# Designing a minibinder for the molybdopterin synthase catalytic subunit

The binder covers a surface of aromatic side chains bordered by charged residues. This surface belongs to the catalytic subunit of molybdopterin synthase from Pseudomonadota.

Target sequence: MFWVKIQESPFDAEIPVLDQQIQINNCGAIVSFKGIVRGYDEQEPLSHLYLEHFPGVTEQEIERILQQAKEYWPIESAIVIHRVGRLNIGESIVLVMVAASHRKAAFEASQFIMDYLKTEAPFWKKEFFQNETSRWVKAKESDIEQKKRWQLPS

Starting minibinder, 63 residues: SRRRYILRQVFLFLRDEAARTGKRPIGIKKLRIRELEDGRTVEVEIIFNDGETETLEIELEEQ

The binder's first helix and the following loop lie across target Phe54, Trp124 and Trp136. All structures and binding changes here are computational predictions, not experimental observations. Each variant is made from, and compared with, the best design so far, called the incumbent. Replacements are always in the binder.

1. What does F11H do in the helix? Result: Predicted affinity decreases, and the starting design stays. Binder Phe11 rests against target Pro122, Phe123 and Trp124, whereas the variant cannot be placed reliably. In this sequence, the smaller, more polar ring may not make up for the lost packing.

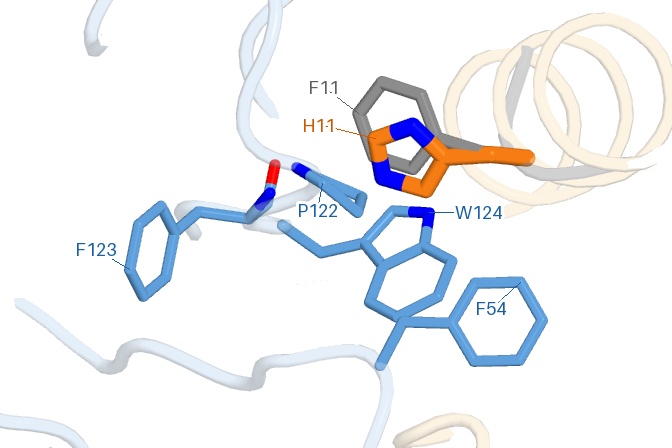
F11H overlaid on the earlier pose, with the old side chain gray, the new one orange, and target Phe54, Pro122, Phe123 and Trp124 blue. Only one of the repeated predictions is pictured each time, with dashes for its possible hydrogen bonds; the text goes by what most predictions agree on, which may be fewer bonds.

2. How does the helix pair R8L/F11Y fare? Result: Computed binding goes down, and no dependable pose emerges. Leucine cannot reproduce binder Arg8's salt bridge to target Glu120 or its hydrogen bond to the target Thr119 backbone, while tyrosine adds a hydroxyl to a packed ring. Either could be responsible.

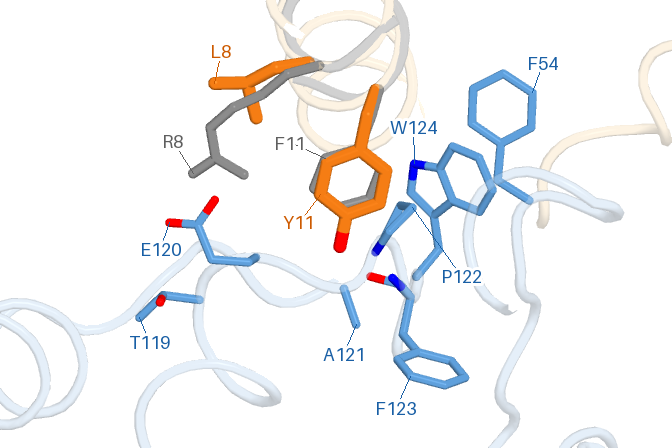
R8L/F11Y overlaid on the earlier pose, near target Thr119, Glu120, Pro122 and Trp124.

3. What happens with F11H/K30E, in the helix and first strand? Result: Predicted affinity increases, making this the incumbent. Binder His11 still packs against target Pro122 and Trp124, and adds hydrogen bonds to the target Phe123 backbone and, through backbone, to Trp124. Binder Leu31 also gains contact with target Phe54. Histidine can both pack and hydrogen-bond, yet F11H alone loses, so K30E matters in this combination. The contacts do not explain why, since neither Lys30 nor Glu30 steadily touches the target.

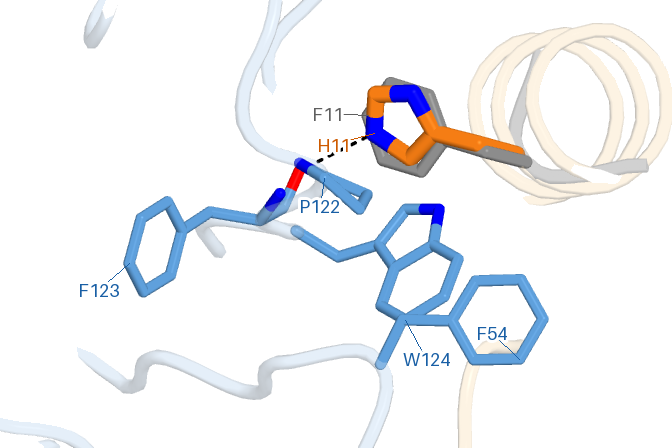
F11H beside target Phe54, Pro122, Phe123 and Trp124.

4. What follows from R4E, early in the helix? Result: It is predicted to be strongly deleterious, with no reliable placement. Binder Arg4 forms salt bridges with target Glu61 and Glu120, despite lying near target Arg64. A glutamate would probably be repelled by those two acids.

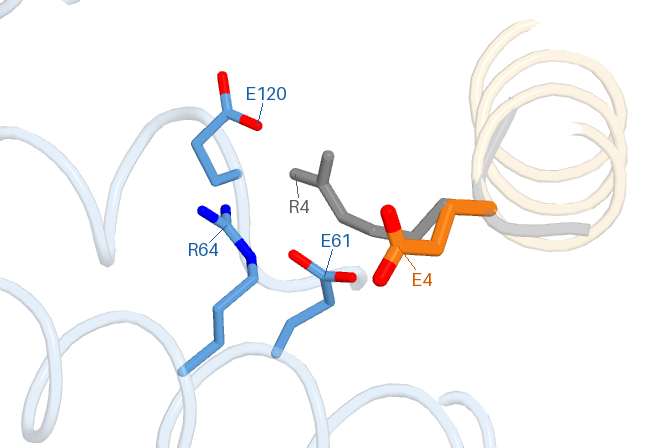
R4E overlaid on the earlier pose, near target Glu61, Arg64 and Glu120.

5. How does L7Y/R15E, both in the helix, compare? Result: Computed binding goes up, and both replacements are carried forward. Binder Tyr7 covers target Phe54 and Val57, as leucine does. Binder Glu15 keeps contact with target Trp124 and Lys138 but not Ala139, and binder Asp16 gains a salt bridge to that lysine. Removing a positive charge near the lysine may help, as may the broader ring, but neither replacement is tested alone.

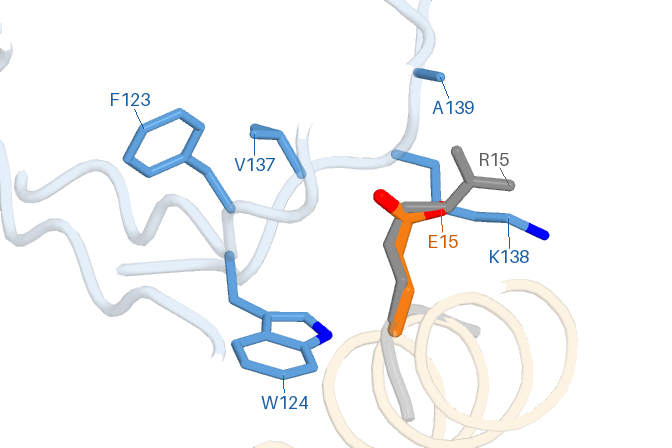
R15E beside target Trp124, Lys138 and Ala139.

6. Does E61P, in the binder's tail, make a difference? Result: It is predicted to be beneficial and joins the incumbent. Neither the old nor the new residue makes lasting contact with the target, so the interface offers no explanation. Proline might restrain the tail.

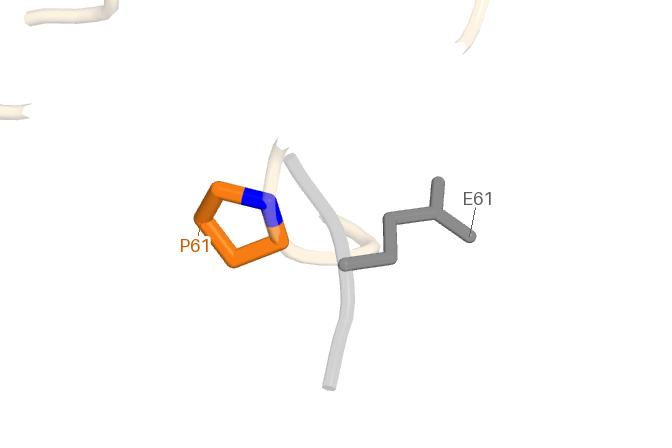
E61P, with no target residue close enough to be drawn.

7. What is the effect of R8F/L14A in the helix? Result: Predicted affinity decreases sharply, and the pose becomes uncertain. In the incumbent, binder Arg8 only grazes target Thr119 and Glu120, while binder Leu14 lies against target Trp124. The lost charge, the added ring or the reduced cover for the tryptophan could each contribute.

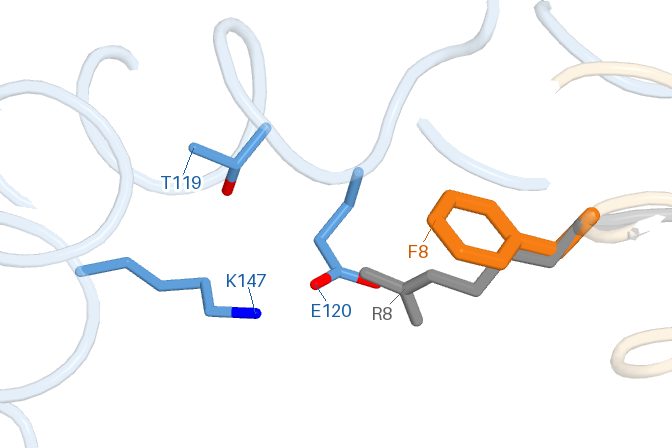
R8F overlaid on the earlier pose, near target Thr119, Glu120 and Lys147.

8. How does the loop pair P25L/I26E perform? Result: Computed binding goes down steeply, leaving no trustworthy pose. Binder Pro25 nestles against target Trp124 and Trp136, and binder Ile26 brushes target Glu52. The pair may disturb the loop's fit while bringing two acids together.

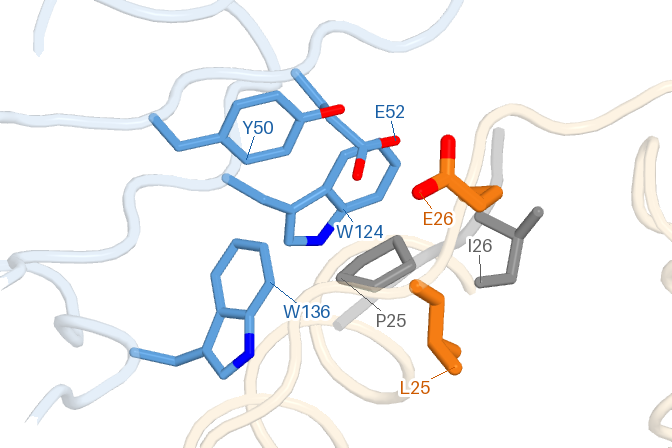
P25L/I26E overlaid on the earlier pose, near target Tyr50, Glu52, Trp124 and Trp136.

9. What about I26E/L31I, in the loop and first strand? Result: The pair is predicted to be highly deleterious. Binder Ile31 retains contact with target Phe54 and adds Val57, while binder Glu26 has no steady partner. Binder Arg24 gains a salt bridge to target Glu52, but binder Ala19 leaves target Lys138. These mixed changes do not readily explain so large a loss.

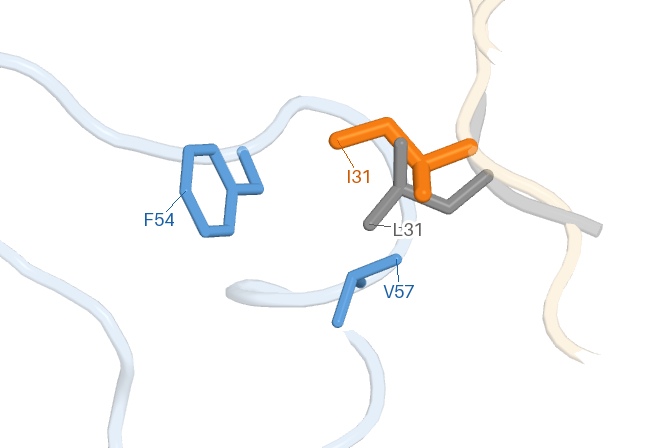
L31I near target Phe54 and Val57, with the old binder overlaid on the new pose.

10. What does P25L do alone? Result: Predicted affinity decreases greatly. Leucine gives up proline's packing against both target tryptophans, and the salt bridge from binder Asp16 to target Lys138 disappears. Proline's compact, rigid ring apparently provides a fit that this larger hydrophobic side chain cannot.

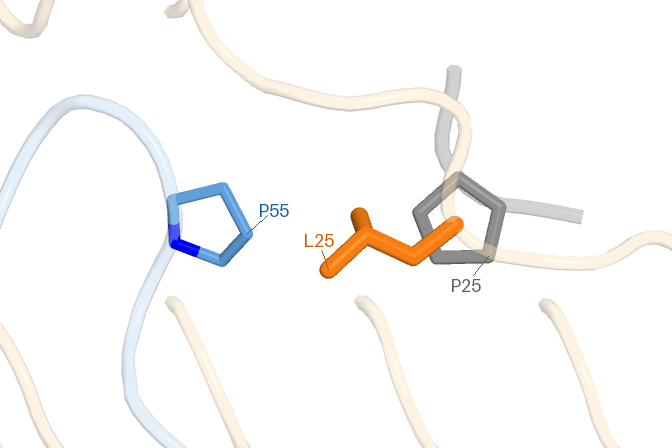
P25L with target Pro55, the old binder overlaid on the new pose.

11. Where does L14G/P25L, spanning helix and loop, lead? Result: Computed binding goes far down. Binder Gly14 scarcely reaches target Trp124, and binder Leu25 again lacks proline's contacts. Glycine may also loosen the helix, but P25L is costly enough alone that glycine's share is unclear.

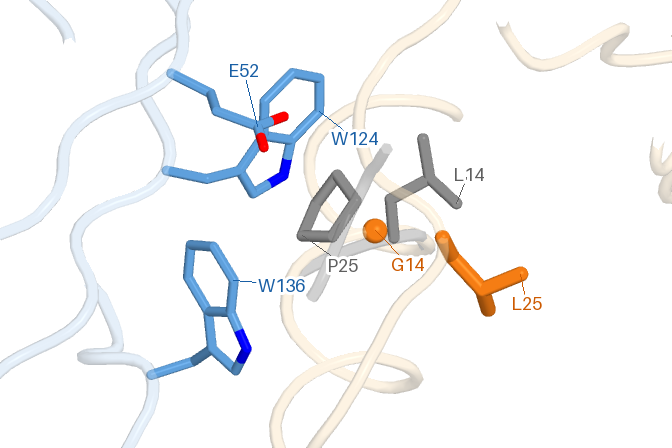
L14G/P25L beside target Glu52, Trp124 and Trp136.

12. How does the design respond to R4P/D16S in the helix? Result: There is a large decrease in predicted affinity. Two salt bridges vanish, from binder Arg4 to target Glu61 and from binder Asp16 to target Lys138, and binder Tyr7 loses target Phe54. Lost charge pairing is a plausible cause, though proline may also distort the helix.

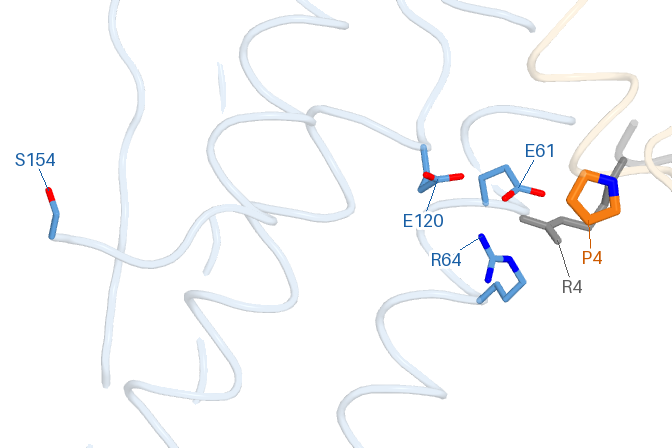
R4P beside target Glu61, Arg64, Glu120 and Ser154.

13. What does I26E do by itself? Result: It is predicted to be markedly deleterious. The light contact with target Glu52 disappears and binder Ile28 comes off target Trp124, although binder Arg24 gains a salt bridge to target Glu52. An acid near that glutamate may unsettle the loop, which would also fit variants 8 and 9.

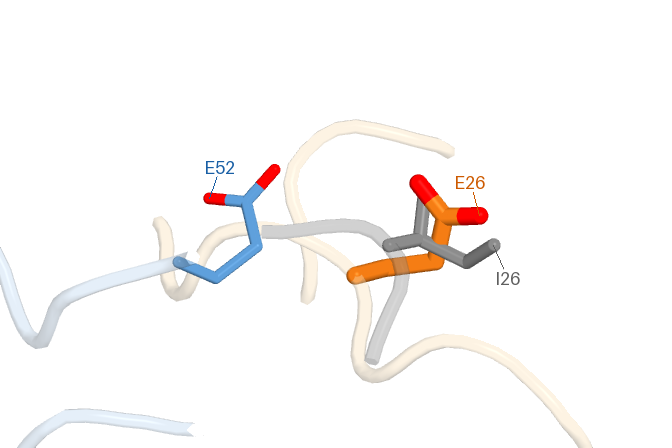
I26E beside target Glu52.

14. What comes of A18E/R24Q, in the helix and loop? Result: Computed binding goes down substantially. Both original residues lean on target Trp136. Binder Glu18 keeps that contact and adds a hydrogen bond to it, plus a salt bridge to target Lys126, while binder Gln24 only skims target Lys126 and Phe128. The pose shifts, and binder Arg3 displaces Arg4 as the partner of target Glu61. The new bonds seem not to compensate for the altered fit.

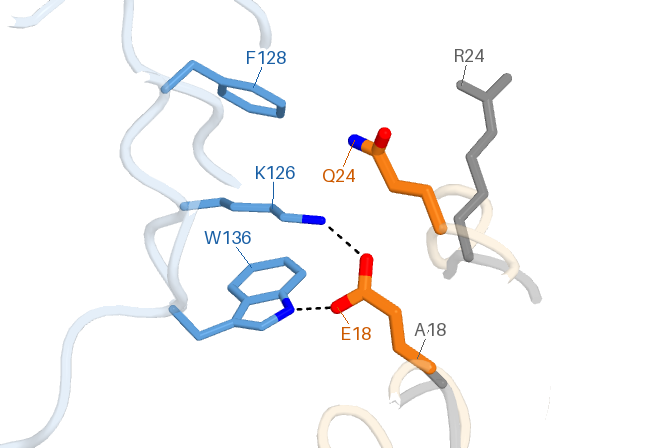
A18E/R24Q near target Lys126, Phe128 and Trp136, with the old binder overlaid on the new pose.

15. How does R8D/L31R, in the helix and first strand, turn out? Result: Predicted affinity decreases by a wide margin. Binder Asp8 trades faint contacts with target Thr119 and Glu120 for a hydrogen bond to Trp124. Binder Arg31 touches target Val57 as well as leucine's partner, Phe54. These contacts belong to a different pose, suggesting that one or both new charges suit the original arrangement poorly.

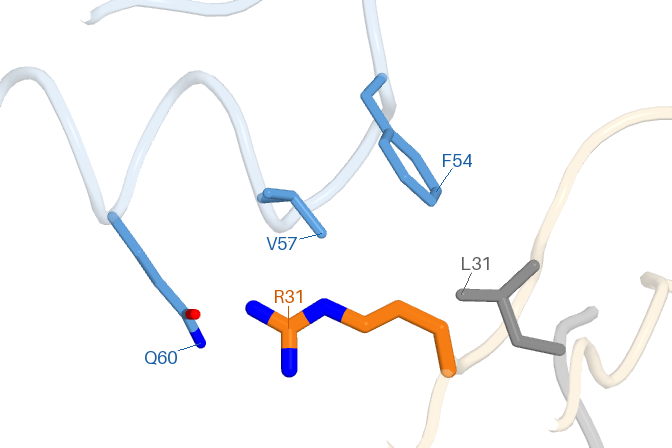
L31R beside target Phe54, Val57 and Gln60.

16. What does the helix pair L14A/E15Q do? Result: It is predicted to be strongly deleterious, so the incumbent stays. Binder Ala14 still meets target Trp124, and binder Gln15 touches target Trp124 and Ala139 in addition to Lys138. However, binder Asp16 loses its salt bridge to that lysine. A smaller hydrophobic surface or weaker charge attraction could account for the drop.

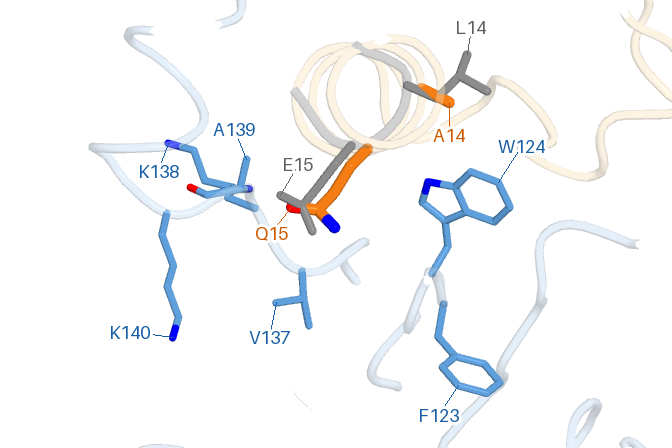
L14A/E15Q near target Trp124, Lys138 and Ala139, with the old binder overlaid on the new pose.

The best design overall is variant 6, which carries L7Y/F11H/R15E/K30E/E61P. Its predicted affinity is far above that of the start, and its interface is modelled with confidence.

Final sequence: SRRRYIYRQVHLFLEDEAARTGKRPIGIKELRIRELEDGRTVEVEIIFNDGETETLEIELPEQ

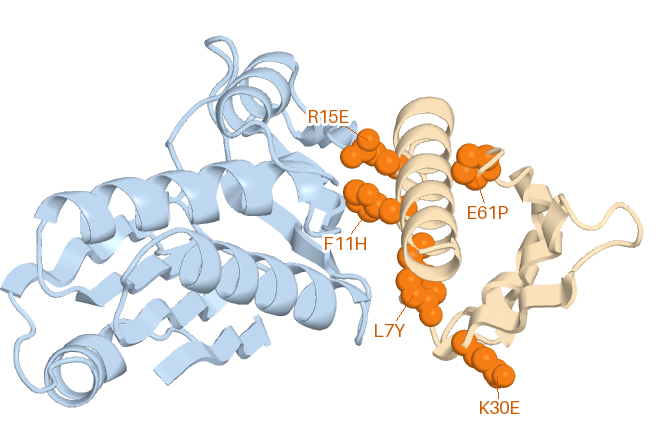
The whole final complex, with the target pale blue, the binder pale orange and side chains that differ from the start as orange spheres.

The predictions favor a binder that closely covers the target's aromatic residues. Binder Tyr7, Val10, Ile28 and Leu31 supply hydrophobic surface for target Phe54, while binder Leu14, Ala18, Arg24 and especially Pro25 cover target Trp124 and Trp136. Histidine at binder position 11 adds hydrogen bonds, but is favored only alongside K30E. At the edges, the preferred design has positive Arg4 facing target Glu61, and acidic Glu15 and Asp16 near target Lys138. Proline is also favored at binder position 61, away from the interface.

The clearest things to avoid are glutamate at binder position 4 or 26 and leucine in place of Pro25. Shrinking binder Leu14 is also suspect, though it is tested only in pairs. Extra contacts bring no predicted gain here when they come with a changed pose.